# Shaping a minibinder against YoaA

The target is YoaA, a putative N-acetyltransferase. Its binding site spans several strands, nearby loops and a helix that offers hydrophobic side chains.

Target sequence: MVTKDNPIKVFAIEIEGEAAGSIGIFPQTDIHEKSAEIGYWLSEKYWRNGIMSSAVRDIVKYGFDTFDIVRIYAKPFSSNERSQRVLEKAGFALEARLKKALYKNGEFMDELIYVRFKE

Starting binder, 80 residues: GVKLVPQRELLEEVLRAYLEAIEEGSGEDNEFFRKSVKELLELLEEAKDNPVDREKIEKVAEEFGVTVEELFEIFKKVVQ

The two are predicted to dock like this:
């Protein structure tokens, strides 16, 4: 059996010694192998200006430094304005709006694709 | 400030905070992360009742930087 070191893909967001949330980066495969998706979560008690955007900027730098990728993206719901502002503050641009792609609690929502490219 | 540490180092605390958030109905903002944690929990639950695909569970544990035993111990602590 061959063991292979894999770079860390999922991190806890730590604030002053406490676990506040999580953020992960997931390189894609096959014809999408040069892209990675990020996902994250932050406890409501830490929802403040700058915290999540800082973590997102850090994971983006880590991602481009660590994986052979050129594109990092996130897919917040259109109803999630907080996440959209987080991504904008972290330098992501809205690339696509997939109309009525999501259905939850009896309502349709749009799916958004925010992107950053390797410089 | 904000620090990113390998999740293994705070896995129990992160899982407890996440489960609390789910009870409060805040999982919508965390759809991607919720799916990843949900897949882990489903795999662990499946392992209780079936002859275990041990290689699959060991791979998941390695990705989180823990042994299979540590995964079960953390799961038991967080769920109780």
């Amino acid at each position: 059996m061959v063991t292979k070191d894999n770079p860390i893909k999922v991190f806890a967001i730590e604030i002053e010694g406490e676990a506040a949330g999580s953020i992960g980066i997931f390189p894609q495969t096959d014809i999408h192998e040069k892209s990675a998706e990020i996902g994250y979560w932050l406890s409501e008690k830490y929802w403040r200006n700058g915290i999540m955007s800082s973590a997102v900027r850090d994971i983006v730098k880590y991602g481009f430094d660590t994986f052979d990728i050129v594109r990092i993206y996130a897919k917040p719901f259109s109803s999630n304005e907080r996440s959209q502002r987080v991504l904008e503050k972290a330098g992501f641009a809205l690339e696509a709006r997939l109309k009525k792609a999501l259905y939850k609690n009896g309502e349709f929502m749009d799916e958004l694709i925010y992107v950053r490219f390797k410089e | 400030g904000v620090k990113l540490v390998p999740q293994r180092e705070l896995l129990e605390e992160v899982l407890r905070a996440y489960l609390e958030a789910i009870e409060e109905g805040s999982g919508e903002d965390n759809e991607f992360f919720r799916k990843s944690v949900k897949e882990l929990l489903e795999l662990l639950e499946e392992a209780k009742d079936n002859p275990v695909d041990r290689e699959k569970i060991e791979k998941v544990a390695e990705e989180f930087g823990v042994t299979v035993e540590e995964l079960f111990e953390i799961f038991k602590k967080v769920v109780q």

All structures and outcomes here are computed predictions, and none has been confirmed by experiment.

The binder's short N-terminal strand pairs with the backbone of target Ala12 and Glu14, while two binder helices gather around target Trp41. Each variant is built from the best design so far, called the reference, and compared with it. Mutations are always in the binder, and target residues are labelled as such.

## The N-terminal segment and the loop between the helices

With glycine in place of Gln7 and isoleucine in place of Glu31, the interface is predicted to weaken. In the reference, Gln7 hydrogen-bonds to target Val10 and Ser22, and Glu31 rests against target Phe77. The variant cannot be placed reliably, so the fate of these contacts is unknown.

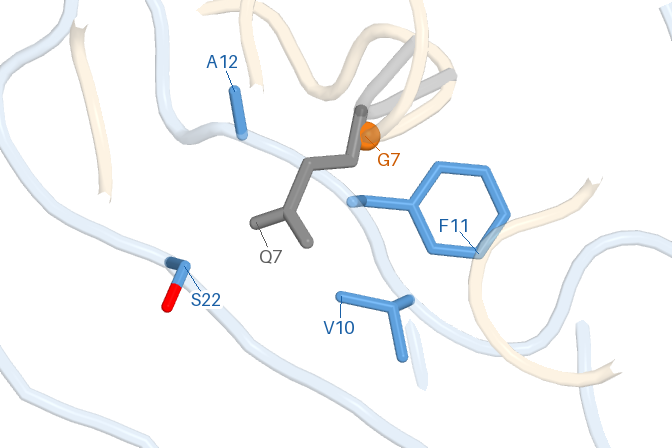
Glycine in place of Gln7 near target Val10, Phe11 and Ser22, with the old residue gray, the new orange and the target's blue. These views use one predicted model apiece and draw its polar contacts as dashes; the discussion ignores those that don't recur across predictions.

Arginine in place of Lys3, serine in place of Pro6 and asparagine in place of Asp29 yield a binder expected to grip far less firmly. Lys3 and Asp29 form salt bridges with target Glu14 and Arg82, respectively, and Pro6 touches target Ile8. No dependable model of this complex emerges to explain the loss.

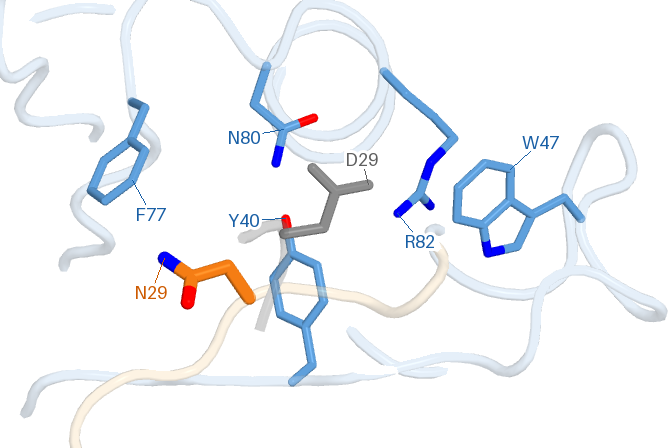
Asparagine in place of Asp29, laid onto the earlier pose near target Phe77, Asn80 and Arg82.

My read on arginine in place of Lys3 with methionine in place of Gln7 is a gain in predicted affinity. Arg3 keeps the backbone bond and salt bridge to target Glu14 and adds packing against it. Met7 trades the hydrogen bond to target Ser22 for contact with target Ala12, plausibly a good match for its nonpolar chain. Either mutation could be responsible, and both enter the new reference.

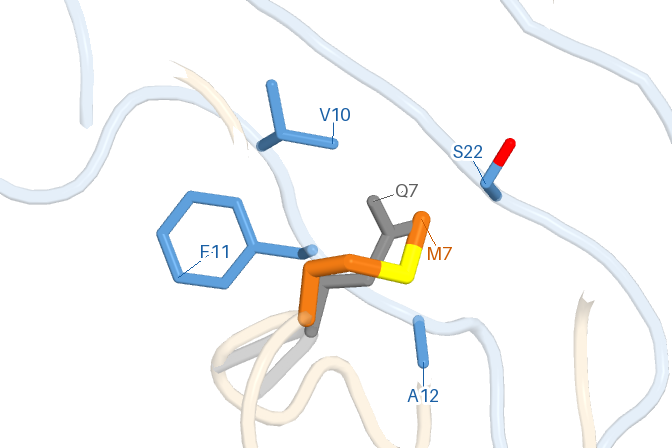
Methionine in place of Gln7, beside target Val10, Phe11, Ala12 and Ser22.

The variant with isoleucine in place of Val14, asparagine in place of Asp29 and arginine in place of Lys35 shows essentially no change in computed affinity. Ile14 extends its contact from target Ala12 to target Ala19 and Gly21, Asn29 loses the aspartate's hydrogen bond to target Asn80, and Arg35 meets target Phe26 as lysine does. Gains and losses may cancel, and the reference stays.

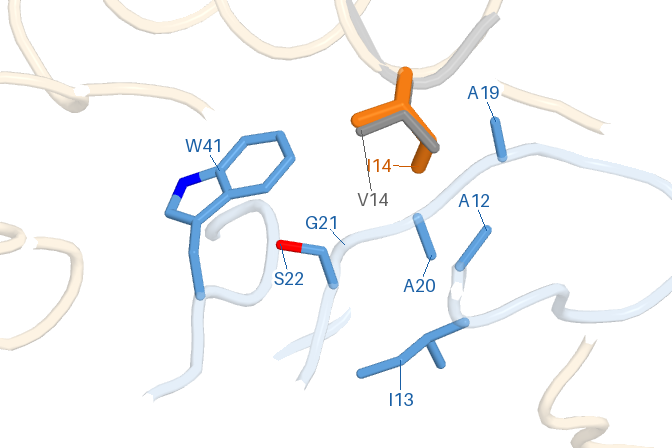
Isoleucine in place of Val14, near target Ala12, Ala19 and Gly21.

With asparagine in place of Asp29, arginine in place of Lys35 and leucine in place of Lys48, predicted binding is far stronger. The binder shifts: Asn29 now hydrogen-bonds to target Lys104, Glu13 reaches target Glu18 and Ala19, and Arg35 remains on target Phe26. Position 48 has no lasting target contact before or after, so its contacts cannot explain why this variant outdoes the previous one. All three mutations are carried into the reference.

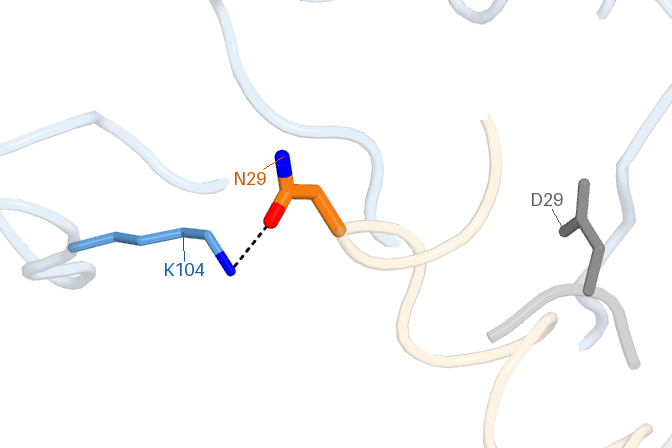
Asparagine in place of Asp29 beside target Lys104, with the old binder laid onto the new pose.

## Across the target's strands

Tryptophan in place of Met7, alanine in place of Glu13 and serine in place of Tyr18, set against the reference, leave the reference far ahead in modelled binding. Trp7 gains a backbone bond to target Val10 but leaves target Ala12, and Ala13 loses target Glu18. Tyr18 hydrogen-bonds to target Ser22 and Trp41, whereas Ser18 only grazes the tryptophan, probably because it is too short.

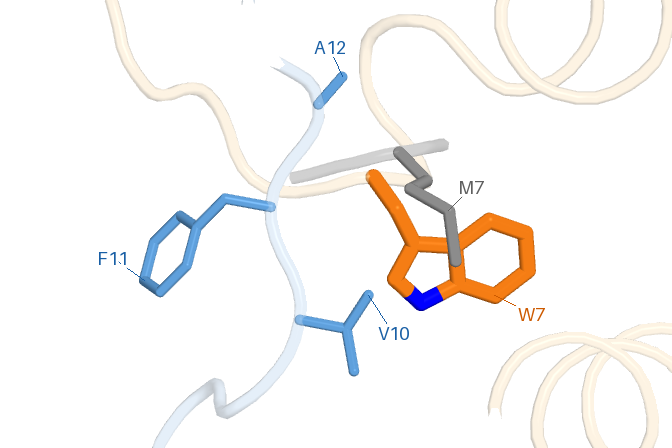
Tryptophan in place of Met7, beside target Val10, Phe11 and Ala12.

With phenylalanine in place of Val5 and tyrosines in place of Glu13 and Phe32, the interface is expected to weaken. All three positions keep their partners, and Tyr32 adds hydrogen bonds to target Ser22, Ile23 and Gly24. Those bonds may not repay the cost of taking a hydroxyl out of water. Packing lost at binder Val2, Arg3 and Leu10 could also contribute.

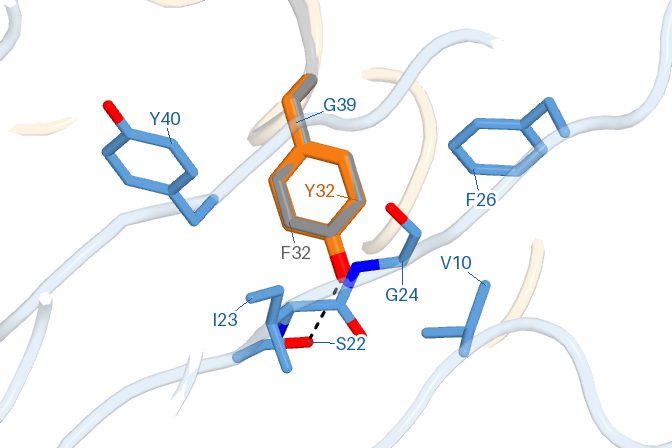
Tyrosine in place of Phe32, among target Ser22, Ile23, Gly24 and Phe26.

Isoleucine in place of Val5 and alanine in place of Val14 yield a binder predicted to hold far less firmly. Ile5 retains valine's contacts, Ala14 gives up a faint touch on target Ala12, and binder Glu13 slips off target Glu18. Such modest changes do not explain so large a loss.

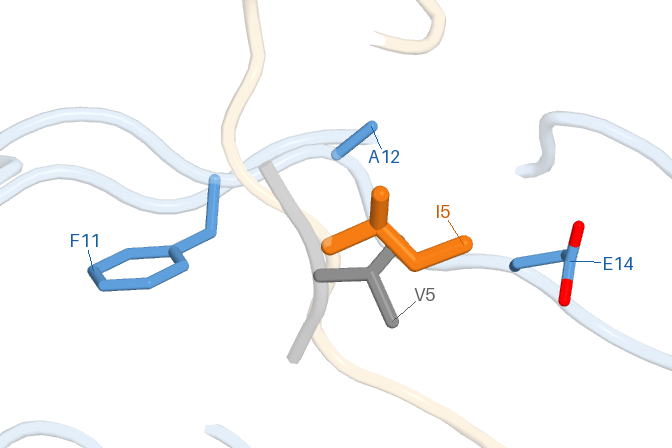
Isoleucine in place of Val5, beside target Phe11, Ala12 and Glu14.

## The pockets around binder Leu4 and Phe32

I read lysine in place of Leu4, tyrosine in place of Phe33 and arginine in place of Glu39 as a large loss in predicted affinity. Leu4 nestles among target Phe11, Ile13, Ile23 and Ile59. Lysine abandons these while forming a salt bridge with target Asp58, probably a poor exchange for hydrophobic burial. The binder also shifts, with Tyr33 still on target Trp41 and position 39 moving from target Val10 to target Phe26.

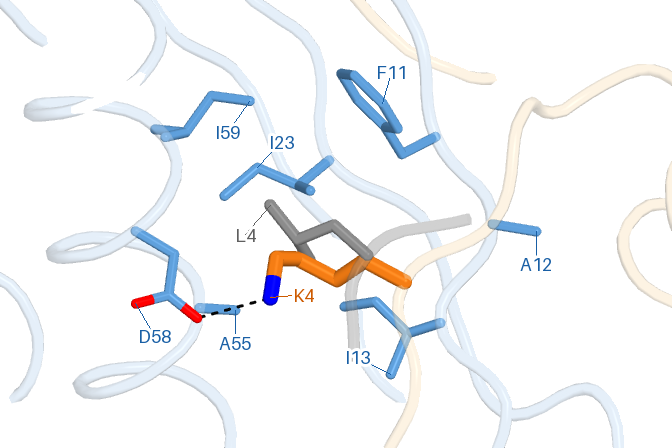
Lysine in place of Leu4, with target Phe11, Ile23, Ala55 and Asp58.

The variant with tryptophan in place of Glu13 and glycine in place of Phe32 loses computed affinity. Trp13 keeps the contacts with target Glu18 and Ala19. The Phe32 ring lies across target Ser22 to Gly24, Phe26 and Gly39 to Trp41, a surface glycine hardly reaches, so its removal is the likelier cause.

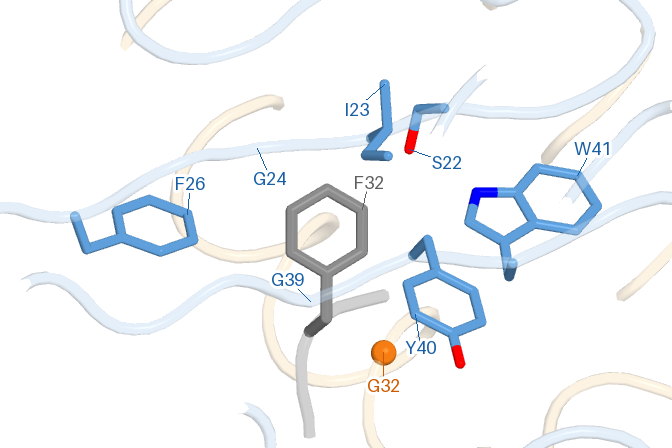
Glycine in place of Phe32, with target Gly24, Phe26, Gly39 and Trp41.

With serine in place of Gly1, phenylalanine in place of Leu4 and aspartate in place of Glu13, modelled binding is weaker than the reference's. Position 1 remains marginal, and Asp13 keeps its partners. Phe4 retains the pocket apart from target Ile13, while binder Val2 and Met7 lose target Ile51 and Val10, respectively. The bulkier ring may unsettle its neighbours, although its effect is not isolated.

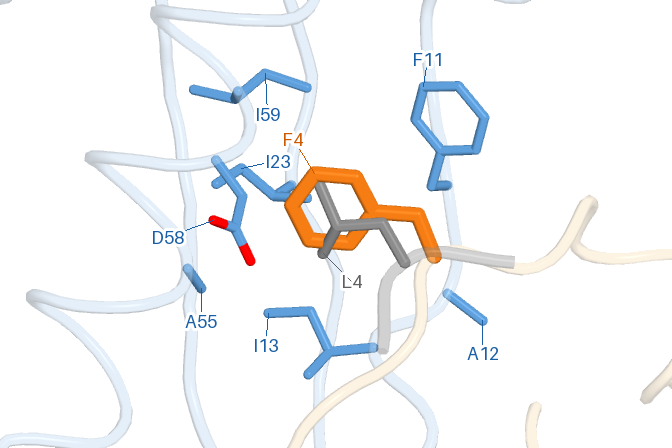
Phenylalanine in place of Leu4, among target Phe11, Ile13, Ile23 and Ile59.

## The paired strand and its neighbours

Comparing the reference with phenylalanine in place of Arg3 and isoleucine in place of Tyr18 gives the predicted advantage to the reference. Phe3 keeps the backbone bond to target Glu14 but cannot form the salt bridge. Ile18 still touches target Trp41, without tyrosine's hydrogen bonds. Either loss of polar chemistry could matter.

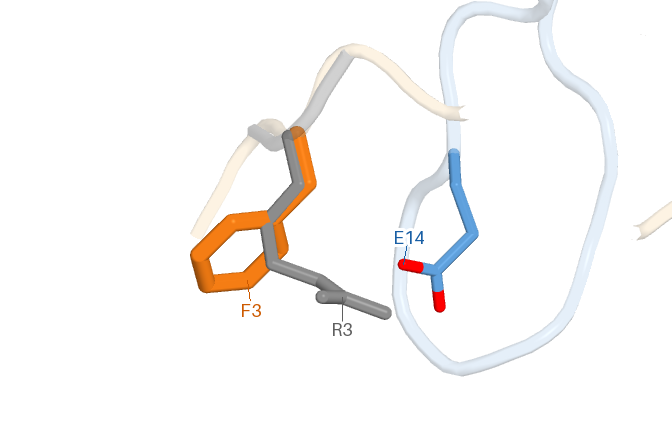
Phenylalanine in place of Arg3, beside target Glu14.

With serine in place of Gly1 and isoleucine in place of Leu4, the interface is predicted to be neither stronger nor weaker, and the reference stays. Ser1 brushes the target as lightly as glycine does. Ile4 keeps all of leucine's partners except target Ile13, which suggests that this contact is dispensable and that a similar aliphatic chain will serve.

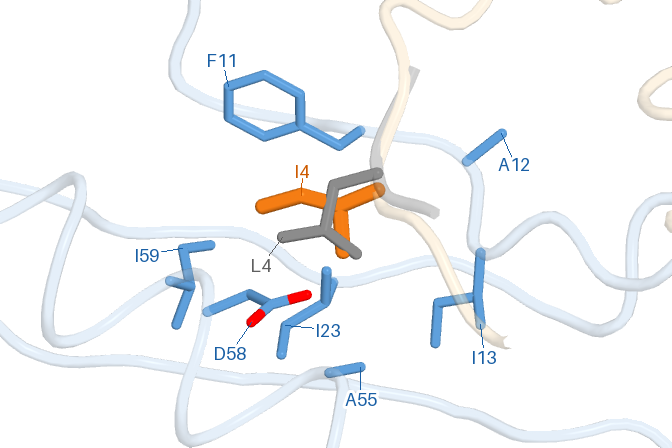
Isoleucine in place of Leu4, among target Phe11, Ile13, Ile23 and Ile59.

Lysine in place of Arg3 and glutamine in place of Met7 restore two starting residues and yield a binder expected to grip far less firmly. Lys3 holds target Glu14 only through the backbone here. Gln7 regains hydrogen bonds to target Val10 and Ser22 but loses target Ala12. This supports Arg3 and Met7 as a pair, still without separating them.

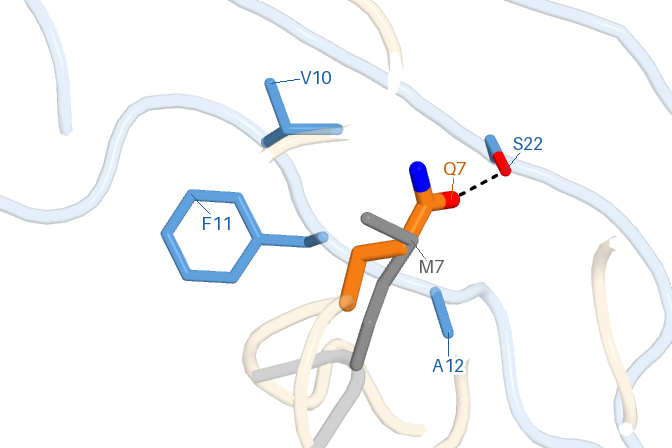
Glutamine in place of Met7, beside target Val10, Phe11, Ala12 and Ser22.

My read on methionine in place of Pro6 with leucine in place of Tyr18 is a loss in predicted affinity. Met6 stays against target Ile8, but binder Met7 lifts off target Val10 and Ala12, perhaps because proline no longer restrains the loop. Leu18 keeps the packing on target Trp41 and, like the other replacements for Tyr18, loses the hydrogen bonds.

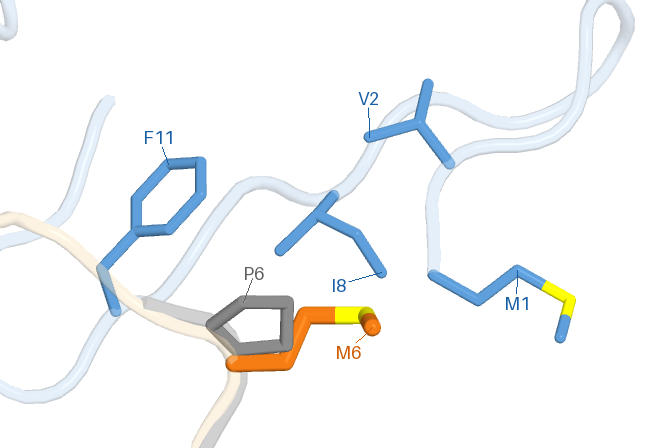
Methionine in place of Pro6, near target Ile8 and Phe11.

## The binder's second helix and target Trp41

The variant with histidine in place of Val2, tyrosine in place of Phe32 and glycine in place of Phe33 shows a large drop in computed affinity. His2 hydrogen-bonds to target Asp58 but loses target Ile15 and Ile51. The binder repositions, with Tyr32 out of its pocket and against target Tyr40 and Ser83. Gly33 scarcely meets target Trp41, so the helix appears to lose both aromatic supports.

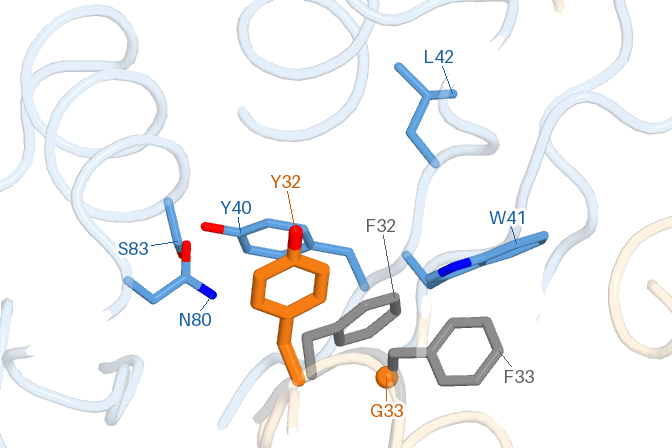
Tyrosine in place of Phe32 and glycine in place of Phe33 near target Tyr40, Trp41 and Ser83, with the old binder laid onto the new pose.

With glutamine in place of Phe32 and tyrosine in place of Phe33, predicted binding is far weaker. The binder again moves. Gln32 leaves the pocket to hydrogen-bond with target Ser83, while Tyr33 keeps target Trp41 and bonds to target Ser22. These polar links apparently cannot replace the broad packing of Phe32.

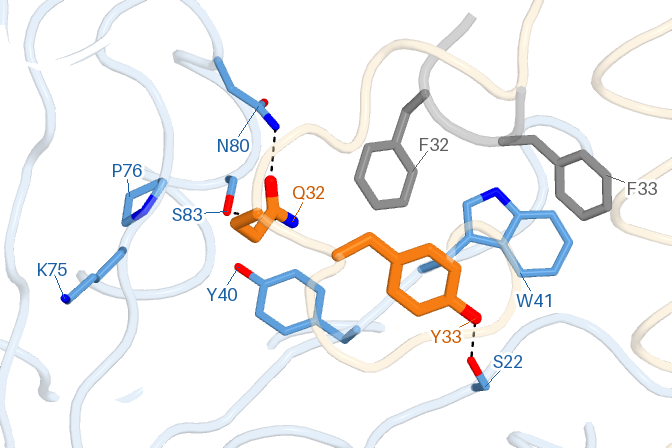
Glutamine in place of Phe32 and tyrosine in place of Phe33 near target Ser22, Trp41 and Ser83, with the old binder laid onto the new pose.

Against valine in place of Asn30 and leucines in place of Phe33 and Glu46, the reference has the advantage in modelled binding. Val30 cannot reproduce asparagine's hydrogen bond to the backbone of target Tyr40. Binder Asn29 takes over that bond but loses its own to target Lys104, a possible source of the cost. Leu33 still meets target Trp41, and position 46 has no steady contact either way.

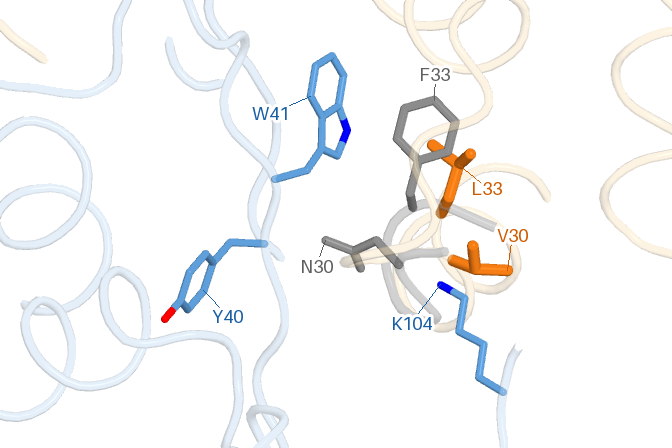
Valine in place of Asn30 and leucine in place of Phe33, with target Tyr40, Trp41 and Lys104.

With phenylalanines in place of Leu10 and Asn29 and methionine in place of Phe32, the interface is predicted to become much weaker. Phe10 spreads further around target Ala19, but Phe29 loses the bond to target Lys104. As the binder shifts, Met32 reaches only target Phe26 and Glu37, suggesting that a flexible chain covers this pocket less well than a flat ring.

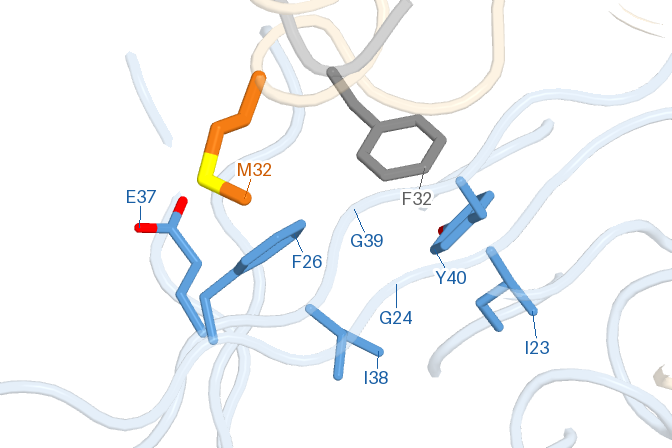
Methionine in place of Phe32, with target Gly24, Phe26, Glu37 and Gly39.

## The whole interface

The best design has arginine in place of Lys3, methionine in place of Gln7, asparagine in place of Asp29, arginine in place of Lys35 and leucine in place of Lys48. Its modelled interface is confident, and its predicted binding is far stronger than the starting binder's.

Final sequence: GVRLVPMRELLEEVLRAYLEAIEEGSGENNEFFRRSVKELLELLEEALDNPVDREKIEKVAEEFGVTVEELFEIFKKVVQ

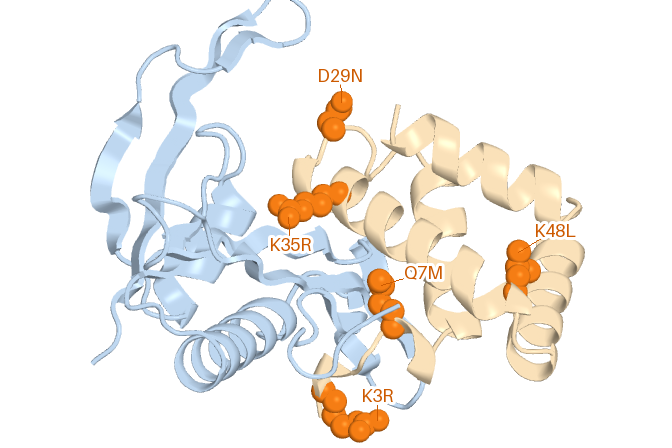
The final complex, with the target pale blue, the binder pale orange and side chains that differ from the start as orange spheres.

Because every variant combines mutations, preferences at single positions remain inferences. Along the binder's N-terminal segment, the predictions favor backbone pairing with target Ala12 and Glu14, and leucine or isoleucine at position 4 for the hydrophobic pocket. They also favor Arg3, salt-bridged to target Glu14, together with nonpolar Met7 over target Val10 and Ala12.

Around target Trp41, they favor phenylalanine at binder positions 32 and 33, and Tyr18 for its combination of packing and hydrogen bonding. In the connecting loop, Asn29 and Asn30 supply neutral polar groups for target Lys104 and the backbone of target Tyr40, although the gain with Asn29 appears only alongside Arg35 and Leu48.

The predictions disfavor variants that put lysine or phenylalanine at binder position 4, remove the hydrogen bonds of Tyr18, or replace Phe32 or Phe33. Above all, they favor preserving the packing in both pockets over exchanging it for a new hydrogen bond or salt bridge.